# A minibinder for a crustacean Myb/SANT-like protein

The binder covers two helical stretches and a nearby loop of putative Alcohol dehydrogenase transcription factor Myb/SANT-like-containing protein 1, from Pleocyemata. This surface mixes exposed hydrophobic side chains with charged ones, many of them basic. All structures and changes in binding described here are computed, and none has been checked by experiment.

Target sequence: MSVPPSATDQGNVHWSREETMVLIELYRQHPCLWNVKVDMYRDRDKRAAALRQITEDMNRSGTTVTTSDVKRKIESLRNQHRRELRKMQK

Starting binder, 91 residues: MSEFYRLARDIYRSVPDPERRERYLRLVEDFQLILWRGEEEERGEPISEEAGRRILERLLDEAARRYLKSPEEVEEVRALFERALRIVLSQ

Backbone model:
Amino acid sequence: MSVPPSATDQGNVHWSREETMVLIELYRQHPCLWNVKVDMYRDRDKRAAALRQITEDMNRSGTTVTTSDVKRKIESLRNQHRRELRKMQK
Amino acid sequence: MSEFYRLARDIYRSVPDPERRERYLRLVEDFQLILWRGEEEERGEPISEEAGRRILERLLDEAARRYLKSPEEVEEVRALFERALRIVLSQ
């Protein structure tokens, strides 16, 4: 019963497919952002540093994004993941 | 250098049709995303090759049924999924 996503759900930044794939790869390299078993999972300073590092790595490759853009895209990807998992469970 | 950047660039180079290229990129991105979150569901443990192959076959079957237009496209996407899985298992 959900409304289809609108064409204006992006922030102020466009993410190409290759940039998105790079982001997923970088995010995976920072377990404090997603792995509940690591000691740093709830450490606010370590998580902020990880997001800054991801942002720096993205921008070194020629992308122009802020840490806020990265954080927003990661949250969008987490929501997308939940939707894909539900489809697979059918 | 990012292995997934290289994989995406190879798709741009080998698939000139924009519509087919977008379908392949989207499918690979979806597969990559699910493989990563599979590790989270397993409480942070690395995804096993067996589990990754099960996801691969399921997503490929769905793609073949709903999005891919020929047996050739199915085999091309299978190769991309296998490459993506190898990258994830090696990291």

Each variant is compared with the reference, the best design up to that point. Edits always refer to the binder.

## The helical face around target Met21

Q: What does p.Leu25Phe do in the binder's second helix?

A: It is predicted to be strongly deleterious. Leu25 rests against target Arg17, and the larger ring also reaches Met21. Meanwhile, binder Ser2, Glu3 and Phe4 lose their hydrogen bonds to target Glu25, though this need not be the cause.

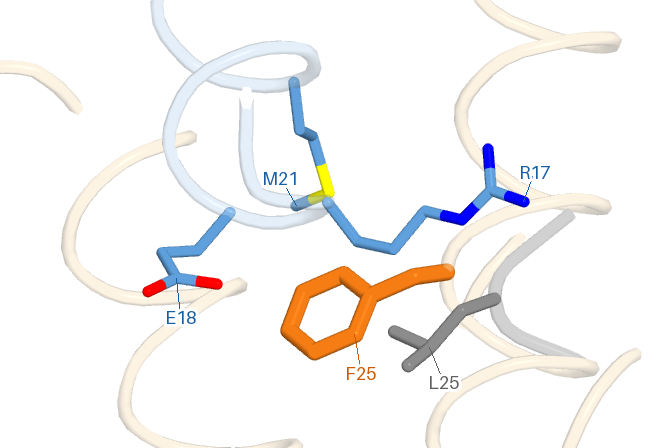
p.Leu25Phe beside target Arg17, Glu18 and Met21, with the old side chain gray, the new one orange and target residues blue. Dashes in these pictures mark polar contacts in a single prediction; a bond that most other predictions lack is treated as absent in the text.

Q: How does p.Phe4Met/p.Tyr12Arg/p.Glu62Ser fare, spanning the first and third helices?

A: The combination is computed to be highly unfavorable. In the reference, Phe4 lies against target Met21 and Glu25, Tyr12 hydrogen-bonds to Glu18, and Glu62 has no stable partner on the target. The variant cannot be placed reliably, and no single edit can be blamed.

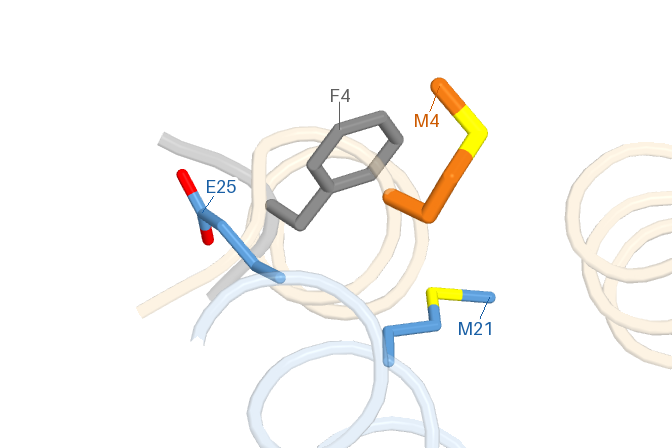
p.Phe4Met with target Met21 and Glu25, the variant overlaid on the earlier pose.

Q: What about p.Phe4Leu alone, in the first helix?

A: This is predicted to be severely deleterious, and the binding mode again becomes uncertain. Leucine is hydrophobic too, but its short, branched shape may cover target Met21 and Glu25 less well than the ring.

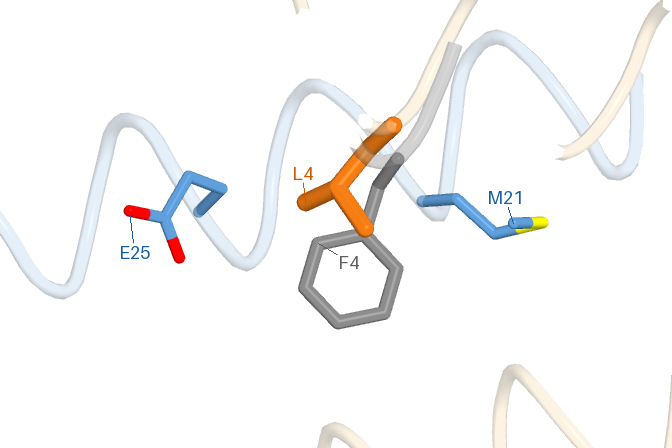
p.Phe4Leu near target Met21 and Glu25.

## The third helix and the middle of the interface

Q: What happens with p.Glu62Ser by itself?

A: It is computed to be very unfavorable. Neither side chain touches the target consistently, yet far away, binder Phe4 leaves target Met21, and the backbone of Glu3 and Phe4 releases Glu25. Direct contacts offer no explanation. Glutamate may support the helix better than serine, or complement the basic surface from a distance.

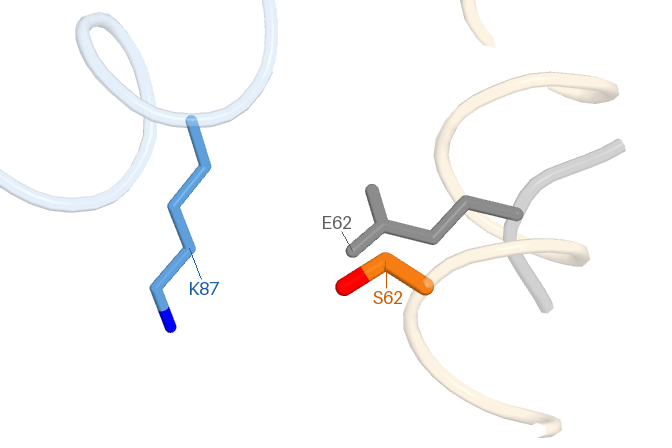
p.Glu62Ser with target Lys87.

Q: How does p.Tyr12Arg/p.Leu25Phe/p.Trp36Gln compare, across the first two helices?

A: The set is predicted to be beneficial and becomes the reference. Arg12 turns a hydrogen bond with target Glu18 into a salt bridge, and Phe25 spans Arg17 and Met21. The slimmer, polar Gln36 keeps tryptophan's contacts with target Tyr27 and Arg28, exchanging Arg78 for Trp34.

Credit cannot be divided among the edits. The hydrogen bonds to target Glu25 vanish just as with p.Leu25Phe alone, so their loss does not by itself decide the outcome.

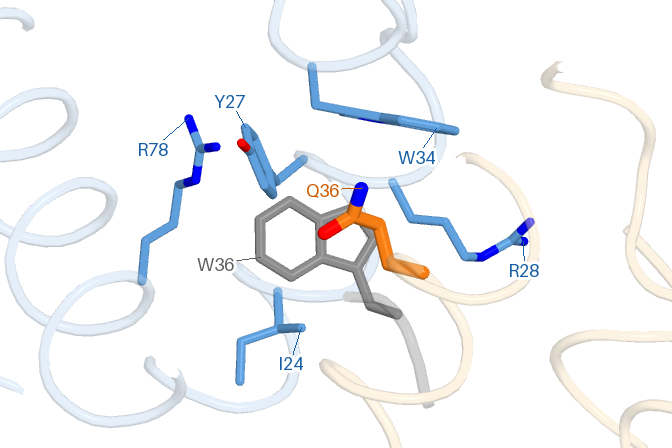
p.Trp36Gln among target Ile24, Tyr27, Arg28, Trp34 and Arg78.

Q: What follows from p.Arg58Met in the third helix?

A: The edit is predicted to be deleterious. Arg58 has no persistent target contact in this reference, whereas methionine settles against Met88. However, binder Glu29 leaves target Ile24, and binder Arg37 approaches the like-charged Arg78, which also pairs with binder Glu40. The new hydrophobic contact apparently does not outweigh the other changes.

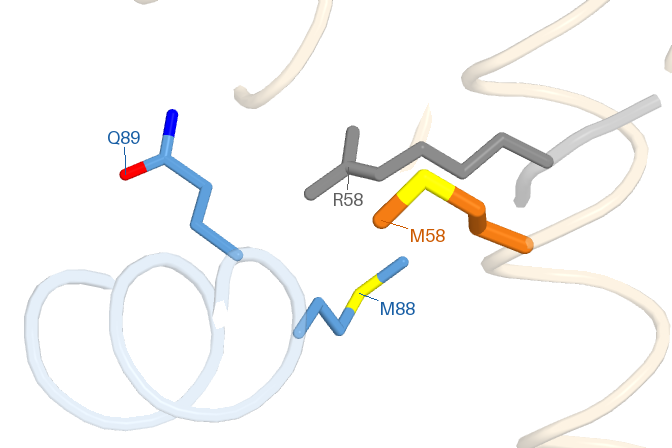
p.Arg58Met near target Met88 and Gln89.

Q: And p.Glu39Asp, late in the second helix?

A: It is computed to be strongly unfavorable. Glu39 forms a salt bridge with target Arg28 and touches Trp34. Aspartate, one carbon shorter, holds neither, and binder Gln36 and Glu40 lose Trp34 too. Keeping the charge does not preserve this arrangement.

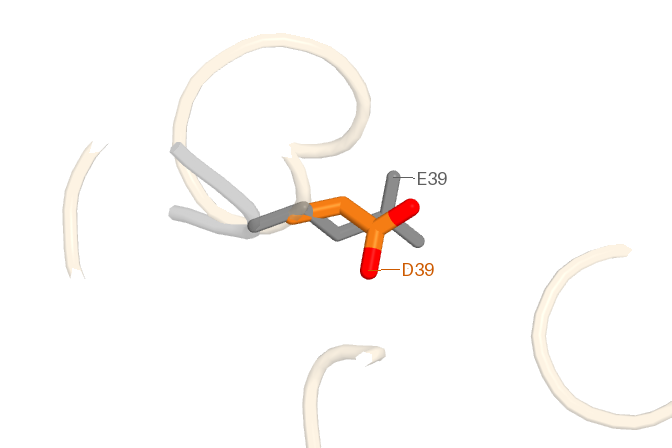
p.Glu39Asp, with the old binder overlaid on the new pose and no target residue near enough to draw.

## Around target Glu18 and Met21

Q: What is the effect of p.Val28Ala in the second helix?

A: A large deleterious effect is predicted. Alanine still touches target Met21, as valine does, but the binder shifts. Its Phe4 leaves target Glu25, and its Glu29 no longer lies against Arg17 and Met21. Valine's extra bulk probably helps seat the helix.

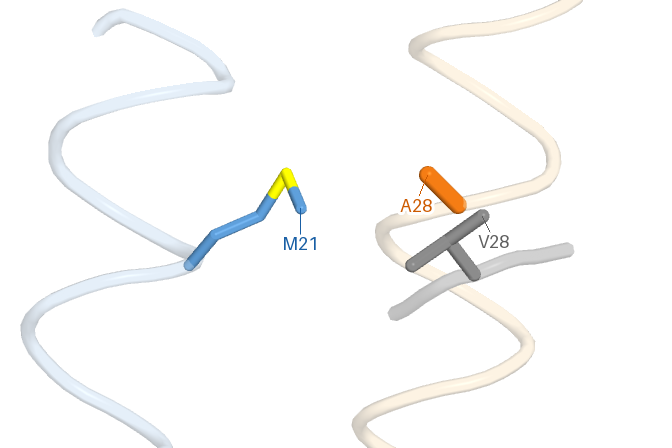
p.Val28Ala beside target Met21.

Q: Where does p.Arg12Phe, in the first helix, leave the design?

A: It is computed to be highly unfavorable, with no dependable binding mode. Arg12 pairs with target Glu18. Phenylalanine can offer that carboxylate neither a charge nor the hydrogen bond of the original tyrosine, suggesting that the site needs a polar partner.

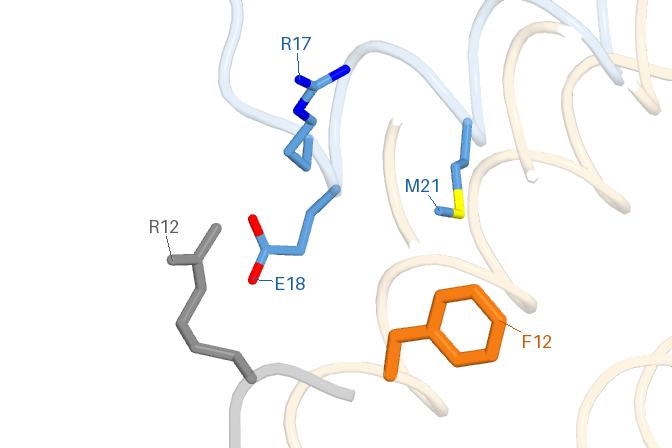
p.Arg12Phe near target Arg17, Glu18 and Met21, the variant overlaid on the earlier pose.

## The second helix and its neighbors

Q: What does p.Glu39Tyr do?

A: It is computed to be favorable and is carried into the reference. Tyrosine gives up glutamate's contacts with target Arg28 and Trp34 and finds no lasting replacement. Binder Arg37 now lies along target Arg78 and hydrogen-bonds to its backbone, despite their like charges.

Aspartate loses the same contacts with the opposite result, so the gain is probably indirect, perhaps through how the helix sits.

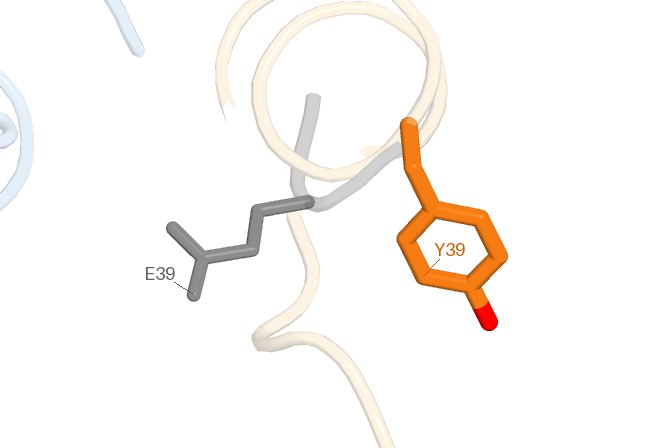
p.Glu39Tyr, with the old binder overlaid on the new pose and no target residue within drawing range.

Q: How does p.Arg12Lys/p.Gln32Asn/p.Arg58Glu fare, with an edit in each of the first three helices?

A: Together they are predicted to be strongly deleterious. Lys12 keeps the salt bridge to target Glu18. Gln32 hydrogen-bonds to the backbone of target Met21 and nestles against Met21 and Ile24, which the shorter Asn32 only grazes. Arg58 touches target Met88 and bonds to its backbone in this reference, but Glu58 does neither. Binder Glu40 also loses target Arg28. Any of these losses could contribute.

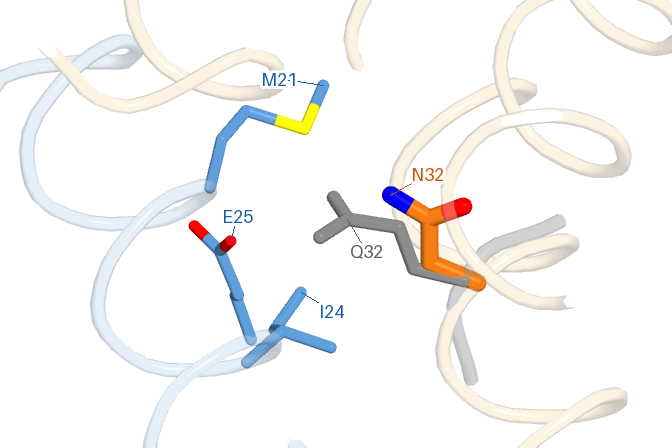
p.Gln32Asn with target Met21, Ile24 and Glu25.

Q: What about p.Arg43Gly, at the end of the second helix?

A: The result is computed to be very unfavorable. The backbone hydrogen bond moves from target Lys37 to Asn35. Binder Tyr39 reaches target Arg28 and Trp34, while Glu40 loses its salt bridge to Arg28 and Glu41 leaves Trp34. Glycine's flexibility may loosen the helix end that positions these glutamates.

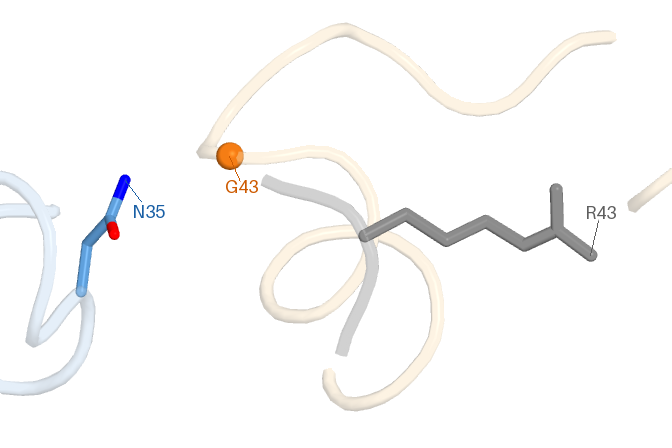
p.Arg43Gly near target Asn35, the old binder overlaid on the new pose.

## Along the two target helices

Q: What does p.Phe4Met do on its own?

A: It is predicted to be neutral, and the reference keeps Phe4. Methionine retains target Met21 and Glu25 but loses Val22, while binder Leu7 gains Met21. A long, flexible chain may mimic the ring better than leucine, although leucine was tried in a different background.

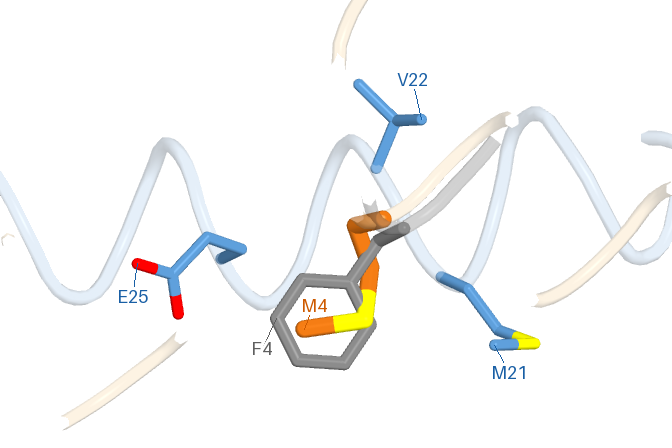
p.Phe4Met beside target Met21, Val22 and Glu25.

Q: How does p.Glu22Asp/p.Arg43Phe/p.Arg58Tyr turn out, in the second and third helices?

A: This variant is computed to be severely unfavorable and has no well-defined placement. The edits shorten the salt-bridge partner of target Arg17 and put rings at positions that hydrogen-bond to Lys37 and Met88. Their separate effects are unknown.

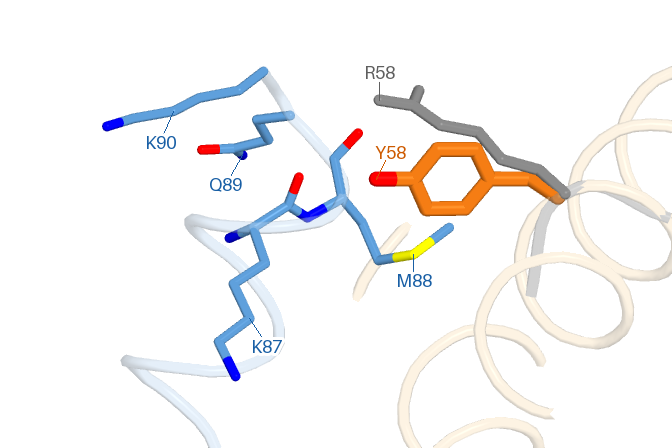
p.Arg58Tyr near target Lys87, Met88, Gln89 and Lys90, the variant overlaid on the earlier pose.

Q: And p.Ala8Leu/p.Phe25Ile/p.Gln36Trp, in the first two helices?

A: The prediction is strongly deleterious, and how the variant would dock is unclear. Ala8 fits against target Glu18 and Met21, where leucine might crowd. Isoleucine removes the ring over Arg17 and Met21, and tryptophan restores bulk beside Tyr27, Arg28 and Trp34. None is tested alone.

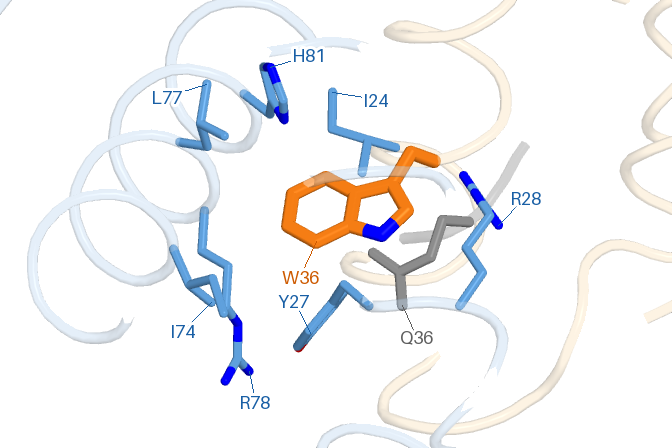
p.Gln36Trp among target Ile24, Tyr27, Arg28, Ile74, Leu77, Arg78 and His81.

Q: What comes of p.Tyr5Leu in the first helix?

A: It is computed to be highly unfavorable. Leucine touches target Glu18 and Val22 just as tyrosine does, but binder Glu29 loses its close fit against Arg17, Met21 and Ile24. New hydrogen bonds to target Glu25 do not compensate. The broad ring may help orient both helices.

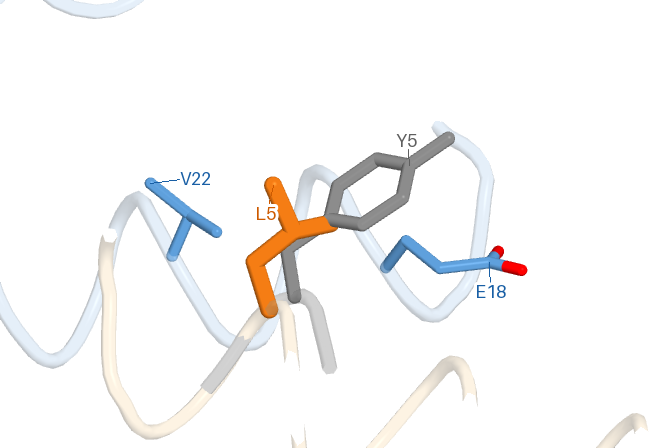
p.Tyr5Leu beside target Glu18 and Val22.

## What the target wants

The best design carries p.Tyr12Arg/p.Leu25Phe/p.Trp36Gln/p.Glu39Tyr and is predicted to bind far better than the start, with a confidently modelled interface.

Final sequence: MSEFYRLARDIRRSVPDPERRERYFRLVEDFQLILQRGYEEERGEPISEEAGRRILERLLDEAARRYLKSPEEVEEVRALFERALRIVLSQ

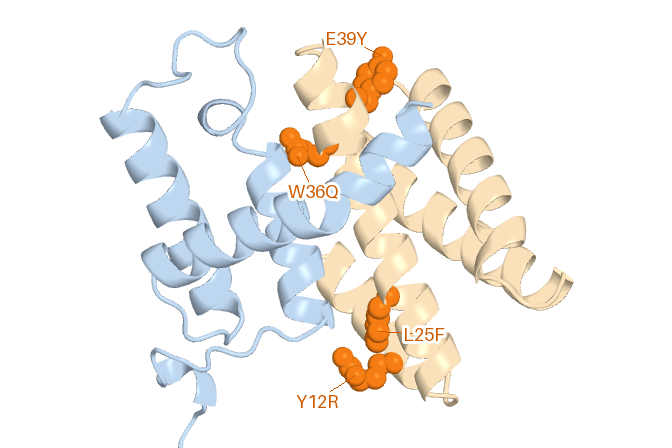
The final complex, with the target pale blue, the binder pale orange and side chains that differ from the start as orange spheres.

The predictions favor a close-fitting cover over target Met21 and Val22: phenylalanine or methionine at binder position 4, tyrosine at 5 and valine at 28. Ala8, Phe25 and the long, polar Gln32 complete it, though their individual worth is unproven and Phe25 succeeds only alongside other edits. Binder Leu33 meets target Ile24, Leu77 and His81, while Arg58 and Leu59 meet Met88.

Around this cover, the favored design matches charges. Binder Arg12 faces target Glu18, Glu22 and Glu29 face Arg17, Glu40 faces Arg28, and Glu41 faces Arg78, with Gln36 beside Tyr27 and Trp34. Tyr39 and Glu62 are preferred even without steady contacts.

The predictions argue against leucine at 4 or 5, phenylalanine at 12, alanine at 28, aspartate at 39, glycine at 43, methionine at 58 and serine at 62. On this surface, an added contact appears to matter less than keeping the helices well seated.